# Mutations in a nanobody designed against VapD

The target is the endoribonuclease VapD from Nostocales, possibly a single domain of it. The binder is a 116-residue nanobody, numbered sequentially along its chain rather than by an antibody scheme.

Target sequence: MYAISFDMDIESLKQSYGDPYNNAYGEIKKVLSSHGFTRQQGSVYFGNESVNAVTCVLAVQDLSRRLPWFPVSVRDIRMLRIEENNDLLPAVQANLPNP

Starting nanobody: EVKLVESGGGLVQPGGSLRLSCAASGSSISILEAGWYRQTPGKQRDLVADITITGKTLYGDSVKGRFTISRDNTKNTVYLQMNSLKPEDTAVYYCYGFLRGRGLYWGQGTQVTVSS

Predicted complex (target, then binder):
Amino acid sequence: MYAISFDMDIESLKQSYGDPYNNAYGEIKKVLSSHGFTRQQGSVYFGNESVNAVTCVLAVQDLSRRLPWFPVSVRDIRMLRIEENNDLLPAVQANLPNP
Amino acid sequence: EVKLVESGGGLVQPGGSLRLSCAASGSSISILEAGWYRQTPGKQRDLVADITITGKTLYGDSVKGRFTISRDNTKNTVYLQMNSLKPEDTAVYYCYGFLRGRGLYWGQGTQVTVSS
Repeated sequence: MYAISFDMDIESLKQSYGDPYNNAYGEIKKVLSSHGFTRQQGSVYFGNESVNAVTCVLAVQDLSRRLPWFPVSVRDIRMLRIEENNDLLPAVQANLPNP
Repeated sequence: EVKLVESGGGLVQPGGSLRLSCAASGSSISILEAGWYRQTPGKQRDLVADITITGKTLYGDSVKGRFTISRDNTKNTVYLQMNSLKPEDTAVYYCYGFLRGRGLYWGQGTQVTVSS
């Protein structure tokens, strides 16, 4: 499974996109969703089972093409291949003694 | 200079077989993921097959059970064995490779024609 994780420079986003700058994340969501990605939390998107490395590169290129403010505002963006995705909520609730 | 060199296409009768090759050239090459897309005139390209560095594979629905992707890391080469070929498989086949520290590369394209 692939994920895309990104970090926006808020000052650049305010200048290039404007206010309210939070609306920019909705536009990113629309583009990534059209490429088979679903937002998991914050700026982390998981690809469906049909997503490969080409899909990730094309999705990021589509962000740059459709959203002129994205290239100047993105600070970092990564493609992550995930071998295992495991839920750690049970560990949060576990009754473990202090080391 | 990094490039992907494709070979193995051509004309084949329905029910026949072909093997495509895609070789990465350059120093210190590591293929993280590779595969093929195919394109017919006037249409978008479709995923044919994909293989990761751990050997996990993904196939397009129309080729499952007929095509097999494999890799030889000692030769930096990926292979597509195409069996039971149909006229619908006629297309230009483009290999791709996502190379560590280098990004995504495409081959020049290889014509495959399935016809009597």

The site on VapD comprises helix residues Ala53, Val54 and Val57, strand residues Tyr2, Met79 and Arg81, and loop residues Glu49, Ser50 and Asn52. All structures are predicted, and each effect comes from comparing computed interface scores, not from measurement. Every trial mutates the reference, the best design up to that point.

## Trial 1: L58R and L104Y

The nanobody's Leu58 (CDR2) rests against target Ser50, and its Leu104 (CDR3) against target Val54 and Val57. Together the mutations are predicted to be severely damaging. The model cannot place the binder reliably, and the two effects cannot be separated here.

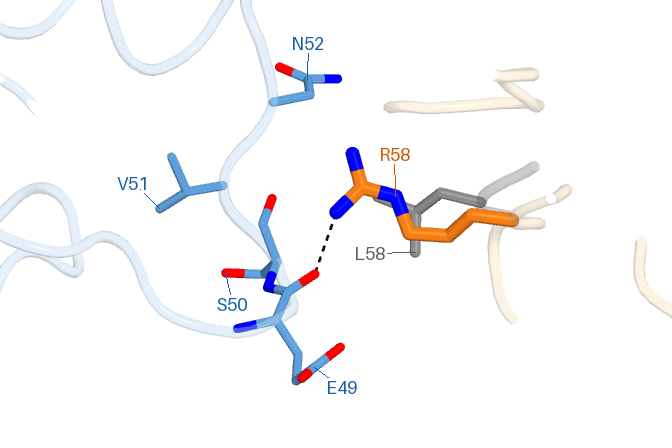
L58R near target Glu49, Ser50, Val51 and Asn52, with the old side chain gray, the new one orange and target residues blue. Only one of the repeated predictions is pictured each time, with dashes for its possible hydrogen bonds; a bond that most other predictions lack is treated as absent in the text.

## Trial 2: T54D and L99V

Binder Thr54 (CDR2) grazes target Glu83, while Leu99 (CDR3) has no lasting target contact. The modelled interaction gets stronger, and this design becomes the reference. Asp54 forms a salt bridge with target Arg81, whereas Val99 still makes no consistent contact. Charge pairing is the likelier cause, although neither mutation is tested alone.

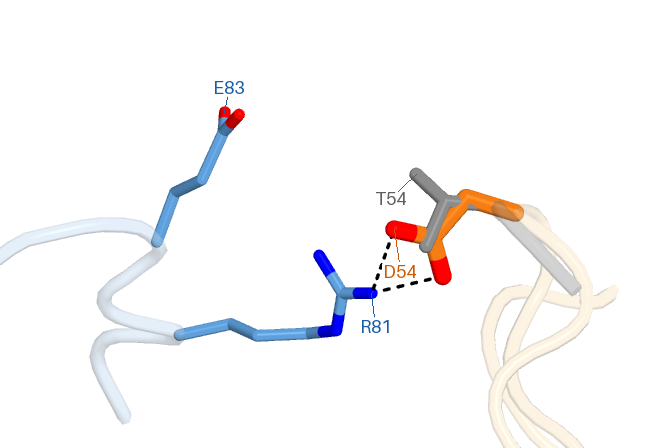
T54D with target Arg81 and Glu83.

## Trial 3: Y96D

Tyr96 in CDR3 hydrogen-bonds to target Asn52 and lies against Val54. The mutant is inferior by the score and is dropped. Aspartate loses the hydrogen bond and hardly reaches Val54; a short, charged side chain probably covers this nonpolar surface poorly.

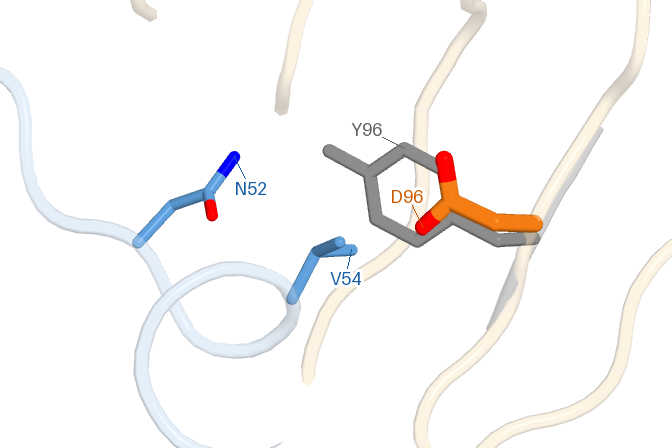
Y96D with target Asn52 and Val54.

## Trial 4: E33Q

Glu33 in CDR1 hydrogen-bonds to target Tyr2 and the Ala53 backbone, and packs against both residues. Glutamine is predicted to destabilize the complex greatly, leaving no dependable binding arrangement. Since the two side chains are similar in size, the carboxylate, with its charge and two acceptor oxygens, appears to matter.

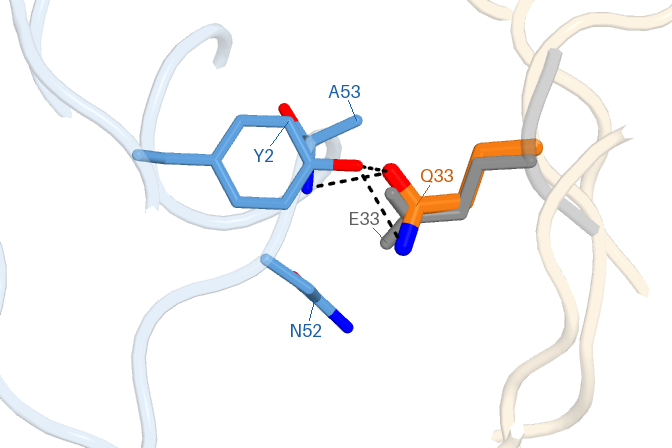
E33Q with target Tyr2, Asn52 and Ala53.

## Trial 5: L58F and Y96I

Binder Leu58 touches target Ser50, and Tyr96 engages Asn52 and Val54. This pair is expected to hurt badly. The binder's placement becomes uncertain, so contacts cannot show which mutation is responsible.

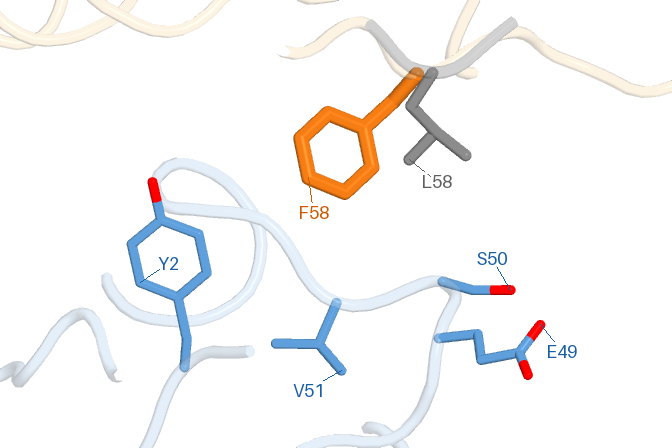
L58F with target Tyr2, Glu49, Ser50 and Val51.

## Trial 6: T52R

Thr52 in CDR2 packs against target Arg81 and hydrogen-bonds to it. Arginine is predicted to be tolerated but brings no gain, so threonine stays. The longer side chain contacts both Tyr2 and Arg81, but brings two positive charges together, which may offset the added packing.

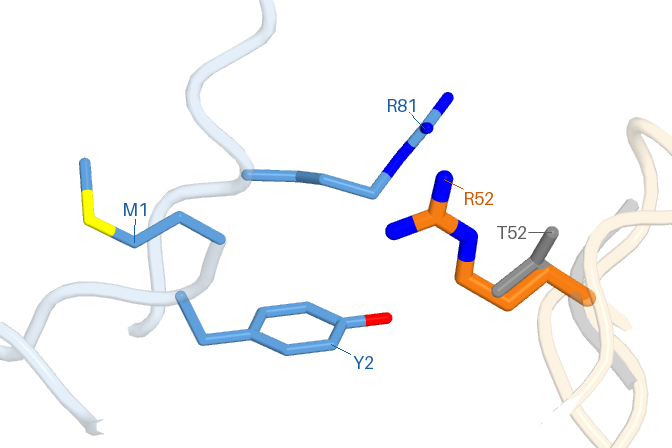
T52R with target Met1, Tyr2 and Arg81.

## Trial 7: A34M

Ala34 in CDR1 makes no persistent contact with VapD. Methionine is predicted to be advantageous and joins the reference. It makes no such contact either, so the interface does not explain the gain. Better packing within the nanobody, next to its Glu33, is one possibility.

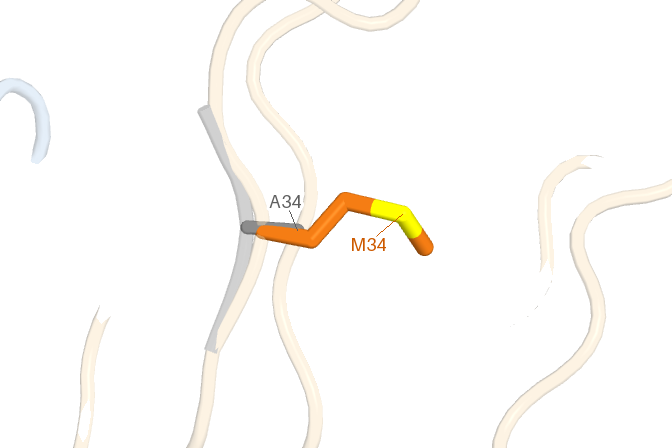
A34M, with no target residue close enough to be drawn.

## Trial 8: Y96W

Tryptophan replaces the binder tyrosine that hydrogen-bonds to target Asn52 and covers Val54. The modelled interaction is essentially unchanged, and the reference keeps Tyr96. Trp96 packs against both residues without the hydrogen bond. Given the result with aspartate, a large ring seems more important here than the hydroxyl.

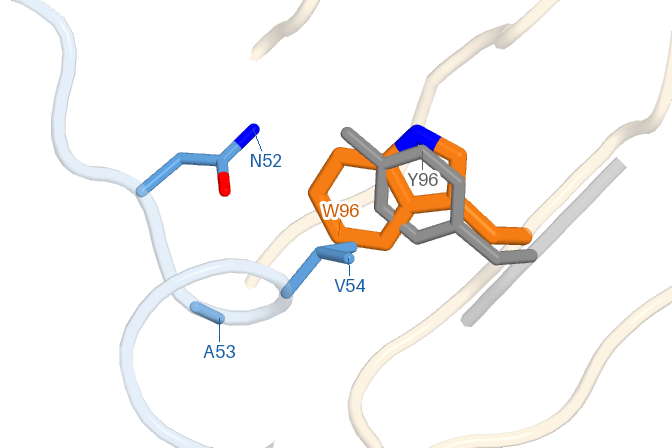
Y96W with target Asn52, Ala53 and Val54.

## Trial 9: L104Y

Binder Leu104, which lies against target Val54 and Val57, is now mutated alone. The design is far inferior by the score and has no reliable docked position. Tyrosine may be too bulky or too polar for this spot on the helix. This mutation could by itself account for the result of trial 1.

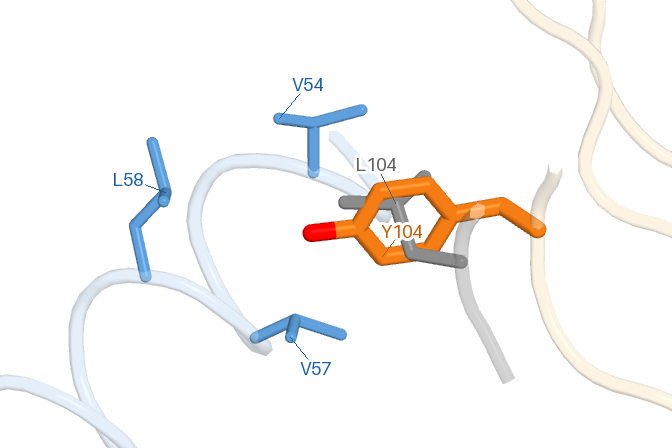
L104Y with the target's Val54, Val57 and Leu58.

## Trial 10: L58F and Y96M

The mutations replace binder Leu58, beside target Ser50, and Tyr96, on Asn52 and Val54. The modelled interaction gets much weaker. Phe58 contacts Asn52 instead of Ser50, and Met96 keeps only the Val54 contact. Adding a ring at 58, removing one at 96, or both may be responsible.

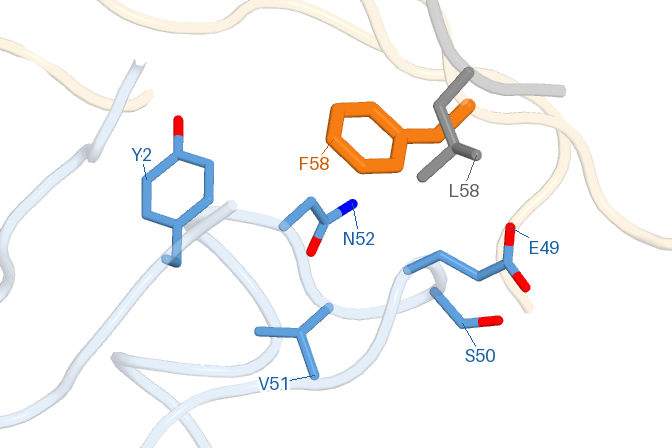
L58F with target Tyr2, Glu49, Ser50, Val51 and Asn52.

## Trial 11: L58M and L104I

In the reference, binder Leu58 meets target Ser50, and Leu104 meets Val54 and Val57. The combination is predicted to destabilize the complex and is discarded. Both positions keep their partners, while Met58 adds Asn52 and Ile104 adds Ala53. These contacts do not explain the loss, which cannot be assigned to either mutation.

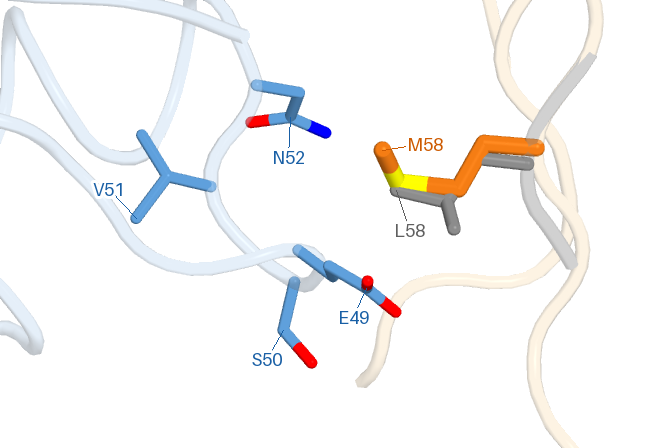
L58M with target Glu49, Ser50, Val51 and Asn52.

## Trial 12: T52Q

Binder Thr52 at this stage simply leans on target Arg81. Glutamine is expected neither to help nor to hurt, and is not adopted. It keeps that contact and hydrogen-bonds to Tyr2, while binder Asp50 loses its packing against Asn52. As with arginine, the position seems to accommodate a longer polar side chain without benefit.

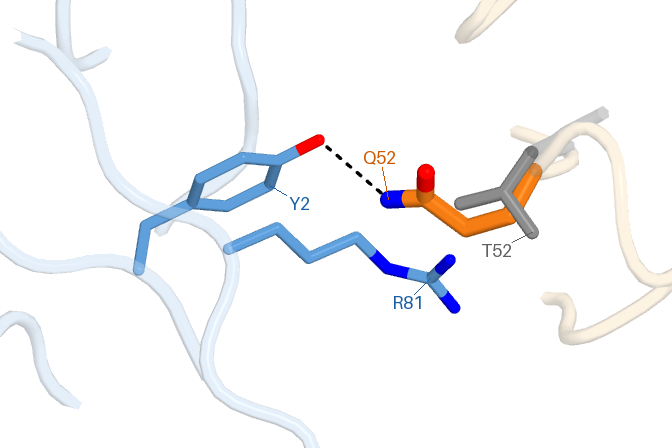
T52Q with target Tyr2 and Arg81.

## Trial 13: F98L

Phe98 in CDR3 sits on a hydrophobic patch formed by target Ala53, Val57 and Met79. Leucine is predicted to be highly damaging. It retains Ala53 and Met79 but misses Val57, suggesting that it has the wrong size and shape to span the patch.

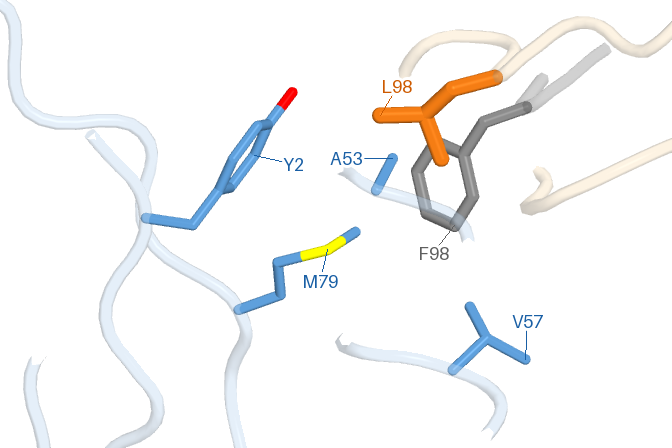
F98L with target Tyr2, Ala53, Val57 and Met79.

## Trial 14: L58Q

Binder Leu58, against target Ser50, is changed on its own. Glutamine is predicted to stabilize the complex and is carried forward. It preserves the Ser50 contact, and binder Glu33 gains packing against Asn52. An amide may suit this polar loop better than leucine does, although it forms no new hydrogen bond to the target.

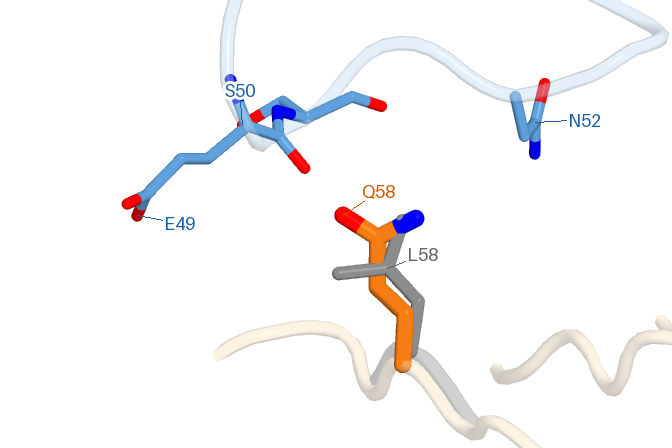
L58Q with target Glu49, Ser50 and Asn52.

## Trial 15: E33N

Binder Glu33 now contacts target Asn52 and Ala53, and hydrogen-bonds to Tyr2 and the Ala53 backbone. With asparagine, the design is greatly inferior by the score. Asn33 keeps the Tyr2 bond and Ala53 packing but loses the backbone bond and the Asn52 contact. Elsewhere in the binder, Asp50 loses its bond to Asn52, Phe98 leaves Ala53, and Gln58 shifts from Ser50 to a bond with the Glu49 backbone. Together with E33Q, this suggests that the carboxylate holds the surrounding interface in position.

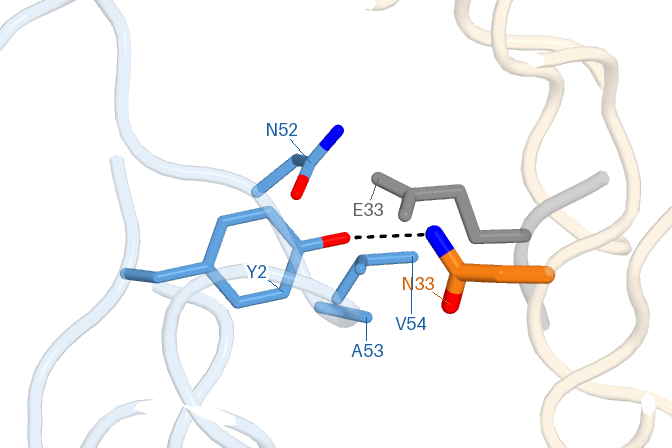
E33N with target Tyr2, Asn52, Ala53 and Val54.

## Trial 16: F98W

Tryptophan replaces binder Phe98 on target Ala53, Val57 and Met79. The predicted complex is strongly destabilized. Trp98 touches the same residues, so the contacts offer no explanation. Since leucine also fares poorly, the patch may closely match a phenyl ring.

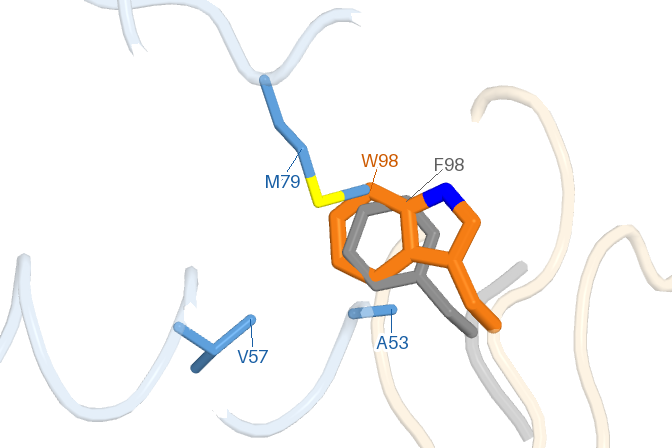
F98W with target Ala53, Val57 and Met79.

## Trial 17: D50H and K56Q

In CDR2, Asp50 hydrogen-bonds to target Asn52, and Lys56, which paired with Glu83 in the starting design, now only brushes Arg81. The two mutations are expected to hurt severely. His50 merely packs against Asn52, while Gln56 hydrogen-bonds to Arg81. Binder Tyr37 and Glu33 lose their Asn52 contacts, and Gln58 leaves Ser50 to bond with Asn52. Disruption around Asn52 is a plausible cause, but neither mutation is isolated.

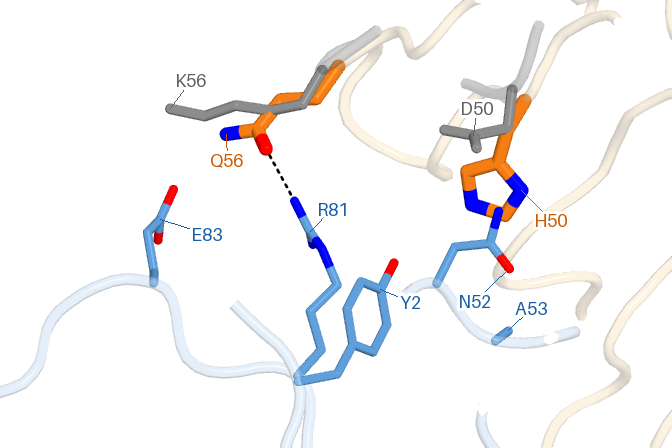
D50H and K56Q with target Tyr2, Asn52, Ala53, Arg81 and Glu83.

## Trial 18: E33M and D54Y

Binder Glu33 engages target Tyr2, Asn52 and Ala53, and Asp54 pairs with Arg81. The modelled interaction weakens sharply, and no trustworthy arrangement emerges. Losing both carboxylates probably removes key polar contacts, though their separate costs are unknown.

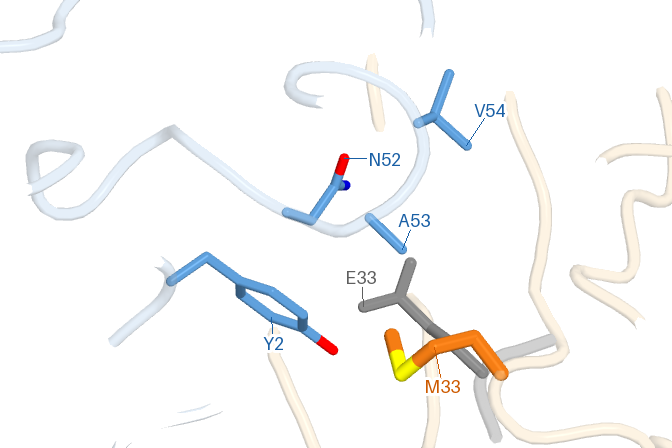
E33M with target Tyr2, Asn52, Ala53 and Val54.

## The final design

The best design is the reference from trial 14, carrying A34M, T54D, L58Q and L99V. It is far superior to the start by the score, and its interface is predicted with confidence.

Final nanobody: EVKLVESGGGLVQPGGSLRLSCAASGSSISILEMGWYRQTPGKQRDLVADITIDGKTQYGDSVKGRFTISRDNTKNTVYLQMNSLKPEDTAVYYCYGFVRGRGLYWGQGTQVTVSS

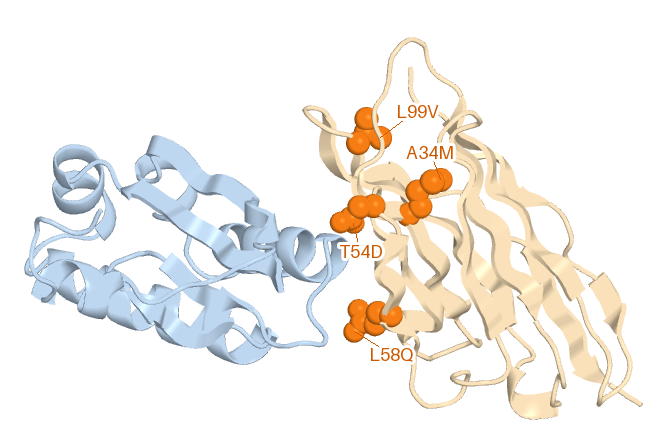
The final complex, with VapD pale blue, the nanobody pale orange and side chains that differ from the start as orange spheres.

## What VapD wants from a binder

The predictions favor close-fitting hydrophobic cover for the target helix. Binder Phe98 spans Ala53, Val57 and Met79, Leu104 meets Val54 and Val57, and a large aromatic at 96 joins framework residues Tyr37 and Trp106 on Val54.

Around this patch, they favor glutamate at binder position 33 for target Tyr2 and the Ala53 backbone, and glutamine at 58 beside Ser50. Binder Asp50 and Tyr37 hydrogen-bond to Asn52, and Asp54 pairs with Arg81, though their individual contributions are not isolated. Position 52 tolerates threonine, glutamine or arginine, and methionine is preferred to alanine at 34 without a direct contact.

The predictions argue against replacing the Glu33 carboxylate, moving to leucine or tryptophan at 98, and placing tyrosine at 104 or aspartate at 96. Additional contacts alone do not ensure a stronger modelled interaction.